# Stepwise mutation of a nanobody against an Lrp/AsnC family regulator

The target is an Lrp/AsnC family transcriptional regulator from Sphingomonadales.

Target sequence: MDRIDEAILKHLSINARAPVNQIAGEVGLSPSACTRRIQALEASGHIQGYSARLGLRRLGYSVTAMVDITLGTEVDEDLARFEAAVGQIDGIVECALVSGGYDYRLKVLCRDLDDYERLHREAMGRLPGVVKISSSFVLRSVPTRSEADALFGGAR

Starting nanobody, numbered sequentially along the chain: QVQLVESGGGLVQAGGSLRLSCAVSGRISLSSLIGWFRQAPGKEREFVATIIWGGDNTLYADSVKGRFTISRDTAKNMVFLQMNSLKIEDTALYYCAVVSFSAIRGGPSESDDDYWGQGTQVTVSS

Backbone model:
């Protein structure tokens, strides 16, 4: 991966819908060469996909919870059962196995606190192997640099 | 150490109104749930209302929706419960509490940072 590939990644991370001609001009390639580089970055897994960033509050989702989960045992079969069960719960949008004082961190999206109470009771309370749940509510999101800025920062 | 002190309880006629106050001393997390529970004689303690300390999201028990309003004043470290259209069945010892979400619904164990006040009596007469 060279500096041209990094510049392409940075442009796509800001606006994935930018025309390839525009990106090509900005990085010093022909449109066909830029297309081939983008395809190579997709094929290699440096680009894993594209998605829209959603305005959650405008879509009616006013509650975001960060949930810390502790399991009673951590053998592979127990982890697999827990992870499979998490995958069936629509409101859980991130799940990470973490090091530290708990085993999993979830990100949960709900319409309101009533909705979270229902999800907490009916779904999260029934996750296999859970011995402790800790809920923290996101009060605001603080703007940060993009991934591309963190990875490839500096002059472009 | 968090301490919670309730006030504003008393005797009130059915259909009347009462405002409970909870003075918070010590620091609680902005994402904490703070609110009110009640216990009538011979019954288990039940959830009434909660608010996220640093935000505006609220949750009410079905039995009090539309009649009770929880609010807070973070500058004064106070939480309030406005109780309107009181019914005889609202008679209970009312507790101010900082709780985990499990305490509201009785789920799996959560952290040891629950705090409870001593309670204030509300008596609704016919």

All structures and effects on binding described here are computed, and none has been measured.

(1) The first step mutates the nanobody's CDR2 with I52R, replacing an isoleucine that rests against target L113 and F137. Predicted affinity falls sharply, and the starting design remains the parent sequence. The mutant cannot be placed reliably on the target, so its contacts are unknown. A long, charged arginine is probably ill suited to a site bounded by leucine and phenylalanine.

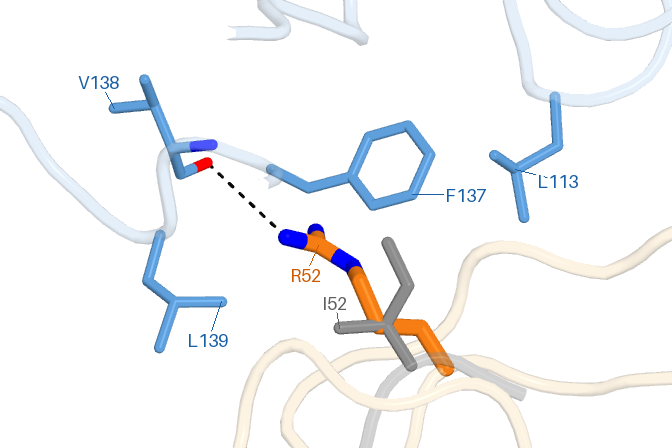
I52R with target L113, F137, V138 and L139, showing the old side chain in gray, the new one in orange and target residues in blue. Only one of the repeated predictions is pictured each time, with dashes for its possible hydrogen bonds; the description keeps to bonds found in a majority of the models.

(2) In CDR3, S109V replaces a serine that only grazes target K132 and I133. Predicted binding is essentially unchanged, and the mutation is not kept. The valine forms no lasting contact with the target, which suggests that its added nonpolar surface has nothing to settle against.

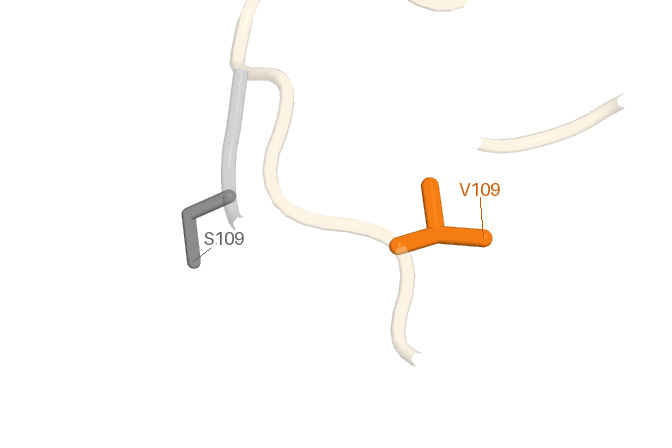
S109V, with the old binder superimposed on the new pose and no target residue near enough to be drawn.

(3) G54V adds a side chain to a CDR2 glycine that lies just within reach of target L139. The mutation is predicted to impair binding and is discarded. No dependable model of the complex emerges. A branched side chain may crowd the site, or the loop may need a backbone shape that glycine adopts more easily.

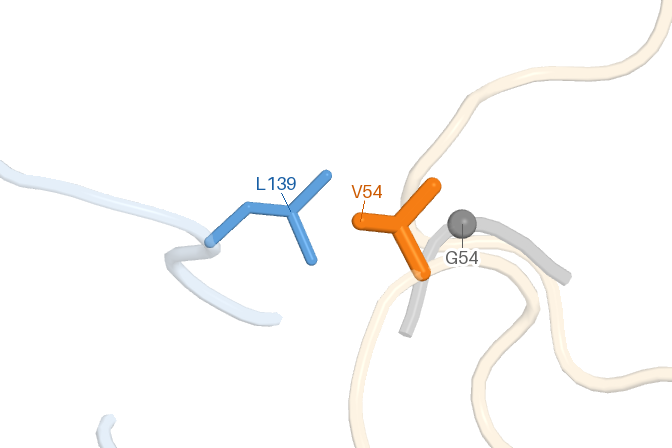
G54V beside target L139.

(4) R105T shortens a CDR3 arginine that lies against target H120 and hydrogen bonds to the backbone of target R121. Predicted affinity rises, and T105 enters the parent sequence. The threonine contacts E117, H120 and R121 on the target helix and forms a hydrogen bond with H120. A compact side chain bearing both a methyl and a hydroxyl appears to fit this surface more closely, and removing a positive charge near target R121 may also help.

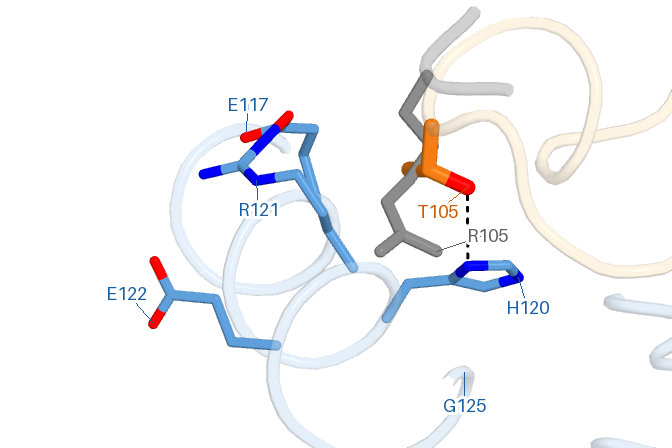
R105T with target E117, H120, R121, E122 and G125.

(5) The CDR2 mutation N57L exchanges an asparagine that sits against target L113. The step is neutral for predicted binding, so the asparagine stays. Leucine retains the L113 contact and also reaches target V63. The contacts do not explain why this wider nonpolar reach brings no benefit.

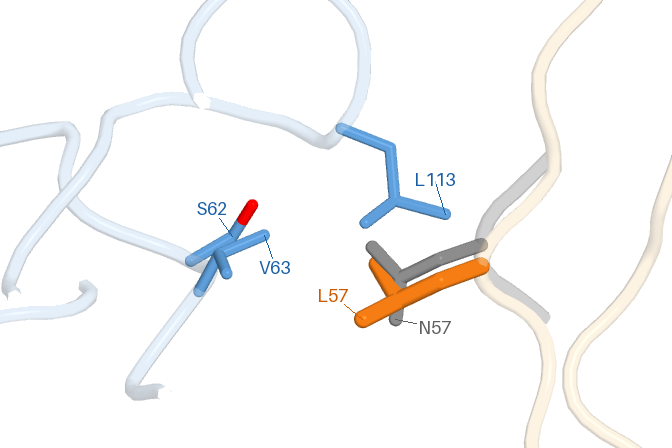
N57L with target S62, V63 and L113.

(6) S31K/I52L alters both CDR1, where S31 brushes target F137 and L139, and CDR2, where I52 meets target L113 and F137. Together the mutations are predicted to impair binding severely, and neither is retained. The bound arrangement becomes uncertain. Lysine may bring charge too near the nonpolar patch, or leucine may fit less well than the differently branched isoleucine, but this step cannot separate the two effects.

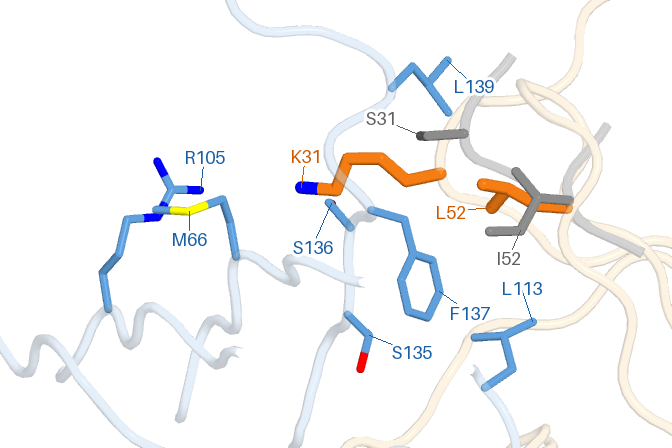
S31K/I52L superimposed on the earlier design's pose, with target residues including L113, S135, F137 and L139.

(7) F101M replaces a CDR3 phenylalanine in contact with target Y116, E117, H120 and F137. This mutation is predicted to improve binding, and it joins R105T in the parent sequence. Methionine keeps the contacts with Y116, E117 and H120, though not the one with F137. Since it gains no new partner, the benefit may come from a flexible, still hydrophobic chain following the helix surface better than a rigid ring.

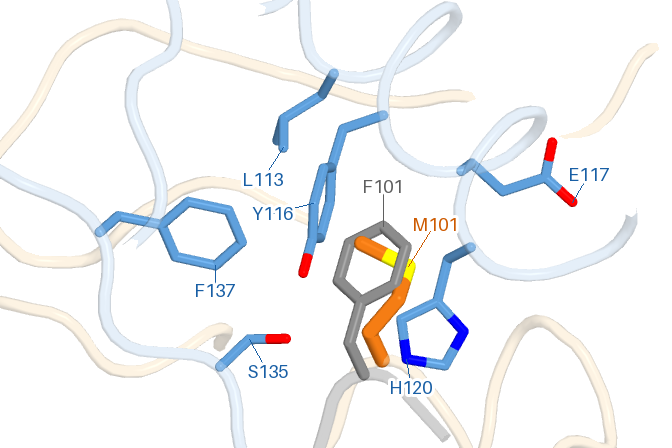
F101M among target L113, Y116, E117, H120, S135 and F137.

(8) S31W changes the CDR1 serine, which in the current parent sequence both touches target F137 and hydrogen bonds to its backbone. Predicted affinity falls, and serine is retained. Tryptophan lies against target S136 and F137, but the hydrogen bond is gone. A small side chain able to approach the target strand closely seems to be worth more here than a large contact surface.

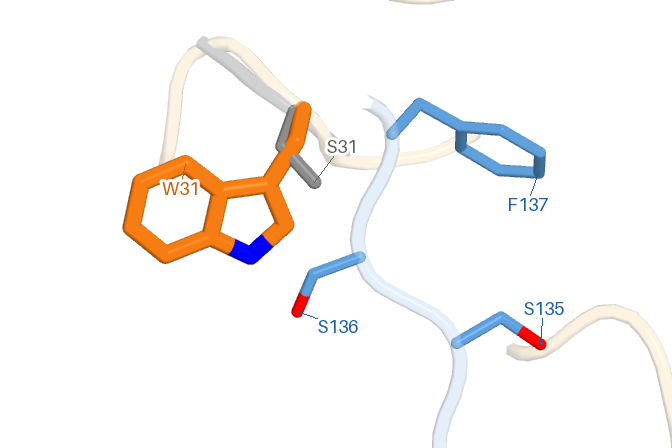
S31W with target S135, S136 and F137.

(9) Also in CDR1, L33H substitutes a leucine that leans on target F137. The result is a large fall in predicted affinity, leaving the parent sequence as it is. The mutant has no well-defined position on the target. Histidine is flatter and more polar than leucine, and probably covers the phenylalanine ring poorly in this setting.

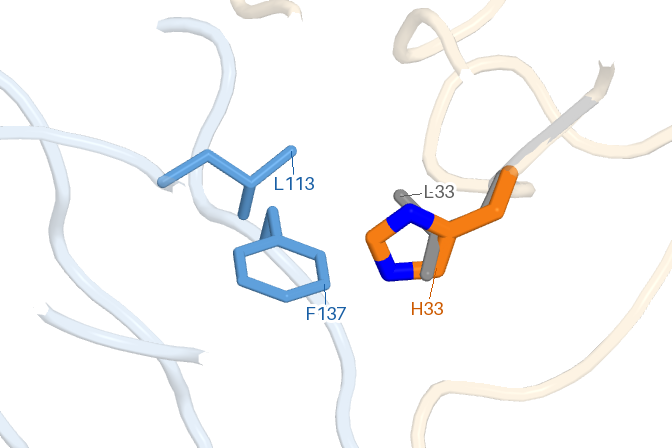
L33H with target L113 and F137.

(10) L30Y places an aromatic ring where a CDR1 leucine meets target L139. Predicted affinity holds about level, and the mutation is not adopted. Tyrosine makes the same contact with L139. Elsewhere, the backbone of binder T105 gains a hydrogen bond to target R121, while binder E110 loses its contact with target I133. These shifts may offset one another, and L139 seems to accept either side chain.

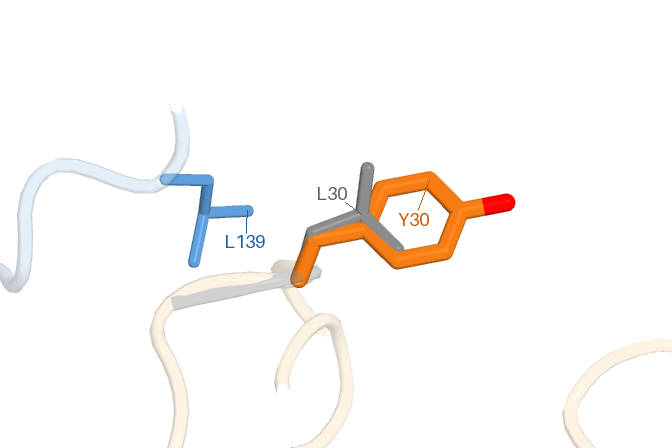
L30Y beside target L139.

(11) M101Q replaces the CDR3 methionine lying across target Y116, E117 and H120. Predicted affinity falls steeply, so methionine remains. Glutamine still reaches Y116 and H120 but no longer contacts E117. Because the two side chains are similar in length, polarity is the likely cause: an amide is costly to bury without hydrogen-bonding partners. This reading also fits phenylalanine, which is nonpolar and serves here, though less well than methionine.

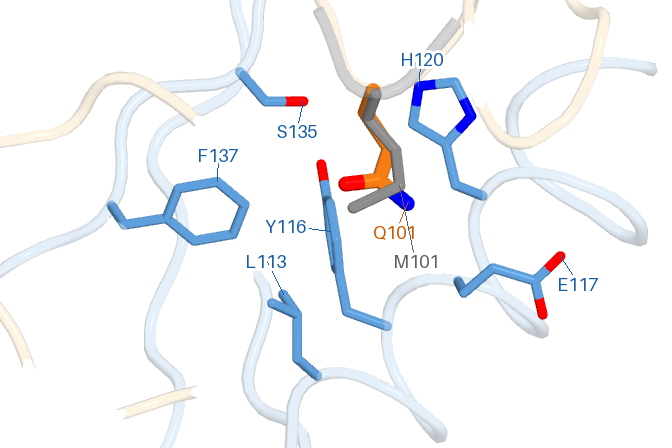
M101Q among target L113, Y116, E117, H120, S135 and F137.

(12) S100D/S111H changes two CDR3 serines, of which S100 has no persistent target contact and S111 only skims target K132. The pair is predicted to improve binding, and both mutations pass into the parent sequence. D100 sits against target S134 and hydrogen bonds to the backbone of target S135, whereas H111 makes no stable contact. Other parts of the loop adjust as well. Binder S102 and the backbone of binder P108 gain hydrogen bonds to the backbone of target I133, the backbone of binder T105 gains one to target R121, and binder E110 loses its contact with I133. Better alignment of CDR3 along the target strand plausibly accounts for the gain. Although D100 makes the direct contacts, neither mutation is tested alone, so the credit belongs to the pair.

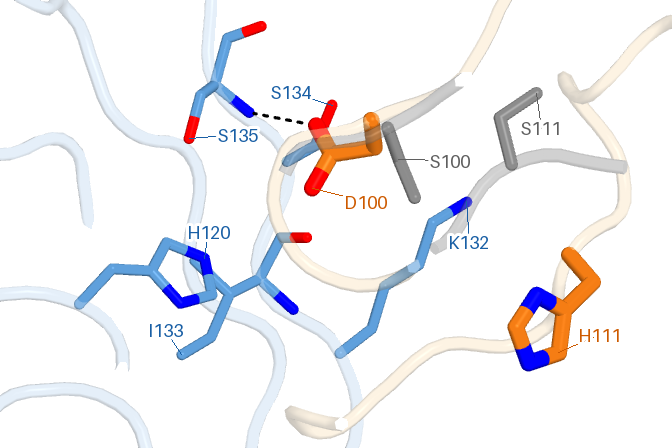
S100D/S111H with target H120, K132, I133, S134 and S135.

(13) L30F/L33K replaces two CDR1 leucines, with L30 resting on target L139 and L33 on target F137. Binding is predicted to be greatly impaired, and both leucines stay. The modelled complex is too uncertain to assign contacts. Lysine is the likelier cause, since position 30 tolerates an aromatic ring in step 10 and position 33 fares badly with a polar residue in step 9, but a contribution from L30F cannot be excluded.

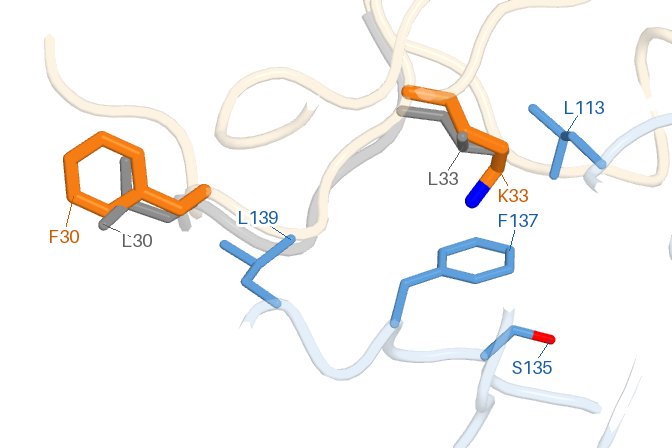
L30F/L33K with target L113, S135, F137 and L139.

(14) In CDR2, I52S/T58I mutates an isoleucine that now contacts target F137 and a threonine at the fringe of target L113 and D114. Predicted affinity falls, and the pair is set aside. S52 has no consistent contact with the target, and I58 only grazes L113. The loss of nonpolar cover on F137 is a reasonable explanation, although the effect of T58I is not isolated. Every tested variant that replaces I52, including the one with leucine, does worse than its parent sequence.

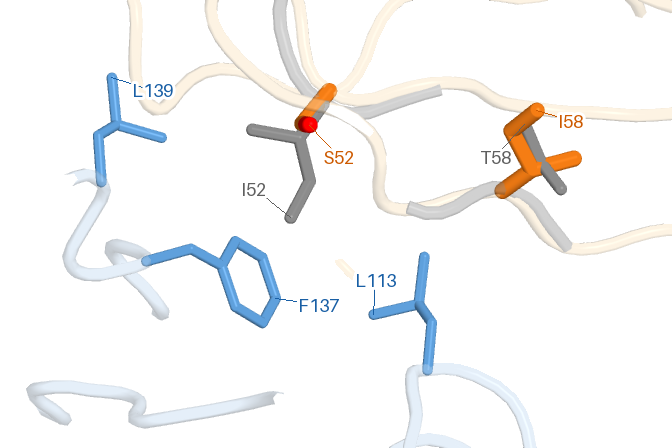
I52S/T58I with target L113, F137 and L139.

(15) I104H changes a CDR3 isoleucine that makes only marginal contact with target E117 and R121. A large fall in predicted affinity follows, and isoleucine is kept. No trustworthy bound structure is obtained, and the slight original contacts do not account for so large an effect. The isoleucine may instead support the loop shape that presents binder M101 and T105.

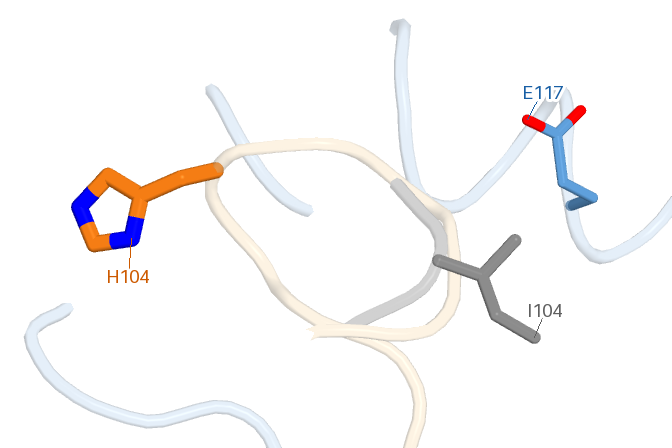
I104H superimposed on the earlier design's pose, with target E117.

(16) L30M exchanges the CDR1 leucine that lies against target L139. Predicted binding hardly changes, and the parent sequence keeps its leucine. Methionine touches L139 only lightly. Together with the tyrosine result, this suggests that a close fit at position 30 contributes little.

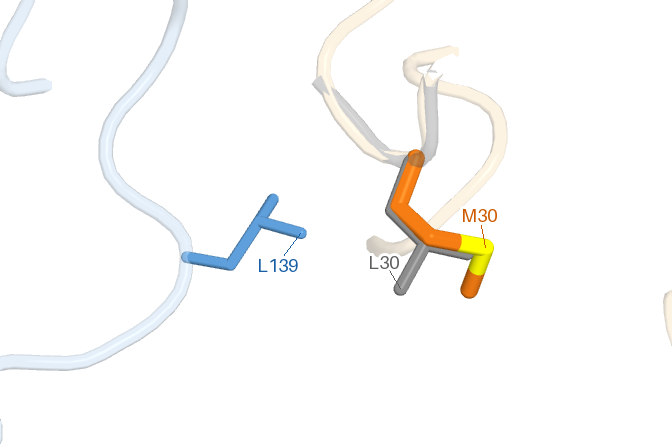
L30M beside target L139.

The best design is the parent sequence established in step 12, which carries S100D/F101M/R105T/S111H. Its predicted binding is far better than that of the starting nanobody, and its interface is modelled with confidence.

Final sequence: QVQLVESGGGLVQAGGSLRLSCAVSGRISLSSLIGWFRQAPGKEREFVATIIWGGDNTLYADSVKGRFTISRDTAKNMVFLQMNSLKIEDTALYYCAVVDMSAITGGPSEHDDDYWGQGTQVTVSS

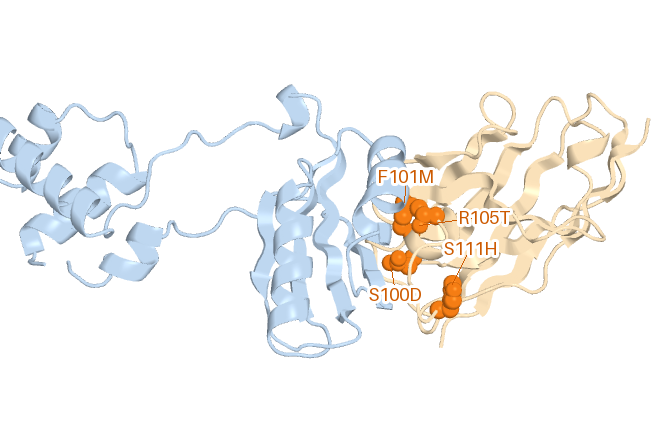
The whole final complex, with the target in pale blue, the binder in pale orange and the side chains that differ from the start as orange spheres.

Against the target helix bearing Y116, E117, H120 and R121, the predictions favor a flexible hydrophobic side chain at binder position 101, where methionine outperforms phenylalanine and far outperforms glutamine. At position 105 they favor a compact, hydrogen-bonding threonine over arginine. Along the target strand, they favor a CDR3 that hydrogen bonds to the backbone of I133 and S135 through binder D100, S102 and P108, with D100 evaluated only alongside H111. Salt bridges from binder K65 to target D114 and from binder D112 to target K132 also appear in the final model, as does the packing of binder L59 against the helix, but no step tests them.

Around target F137, the predictions favor keeping the binder's aliphatic L33 and I52, with a small serine at position 31 and glycine at position 54. They argue against polar or charged residues at positions 33 and 52, added bulk at 31 and 54, an amide at 101, and histidine in place of I104 despite that residue's slight contact. Binder positions 30, 57 and 109 tolerate the single mutations tried, but none of these larger or more hydrophobic side chains raises predicted affinity.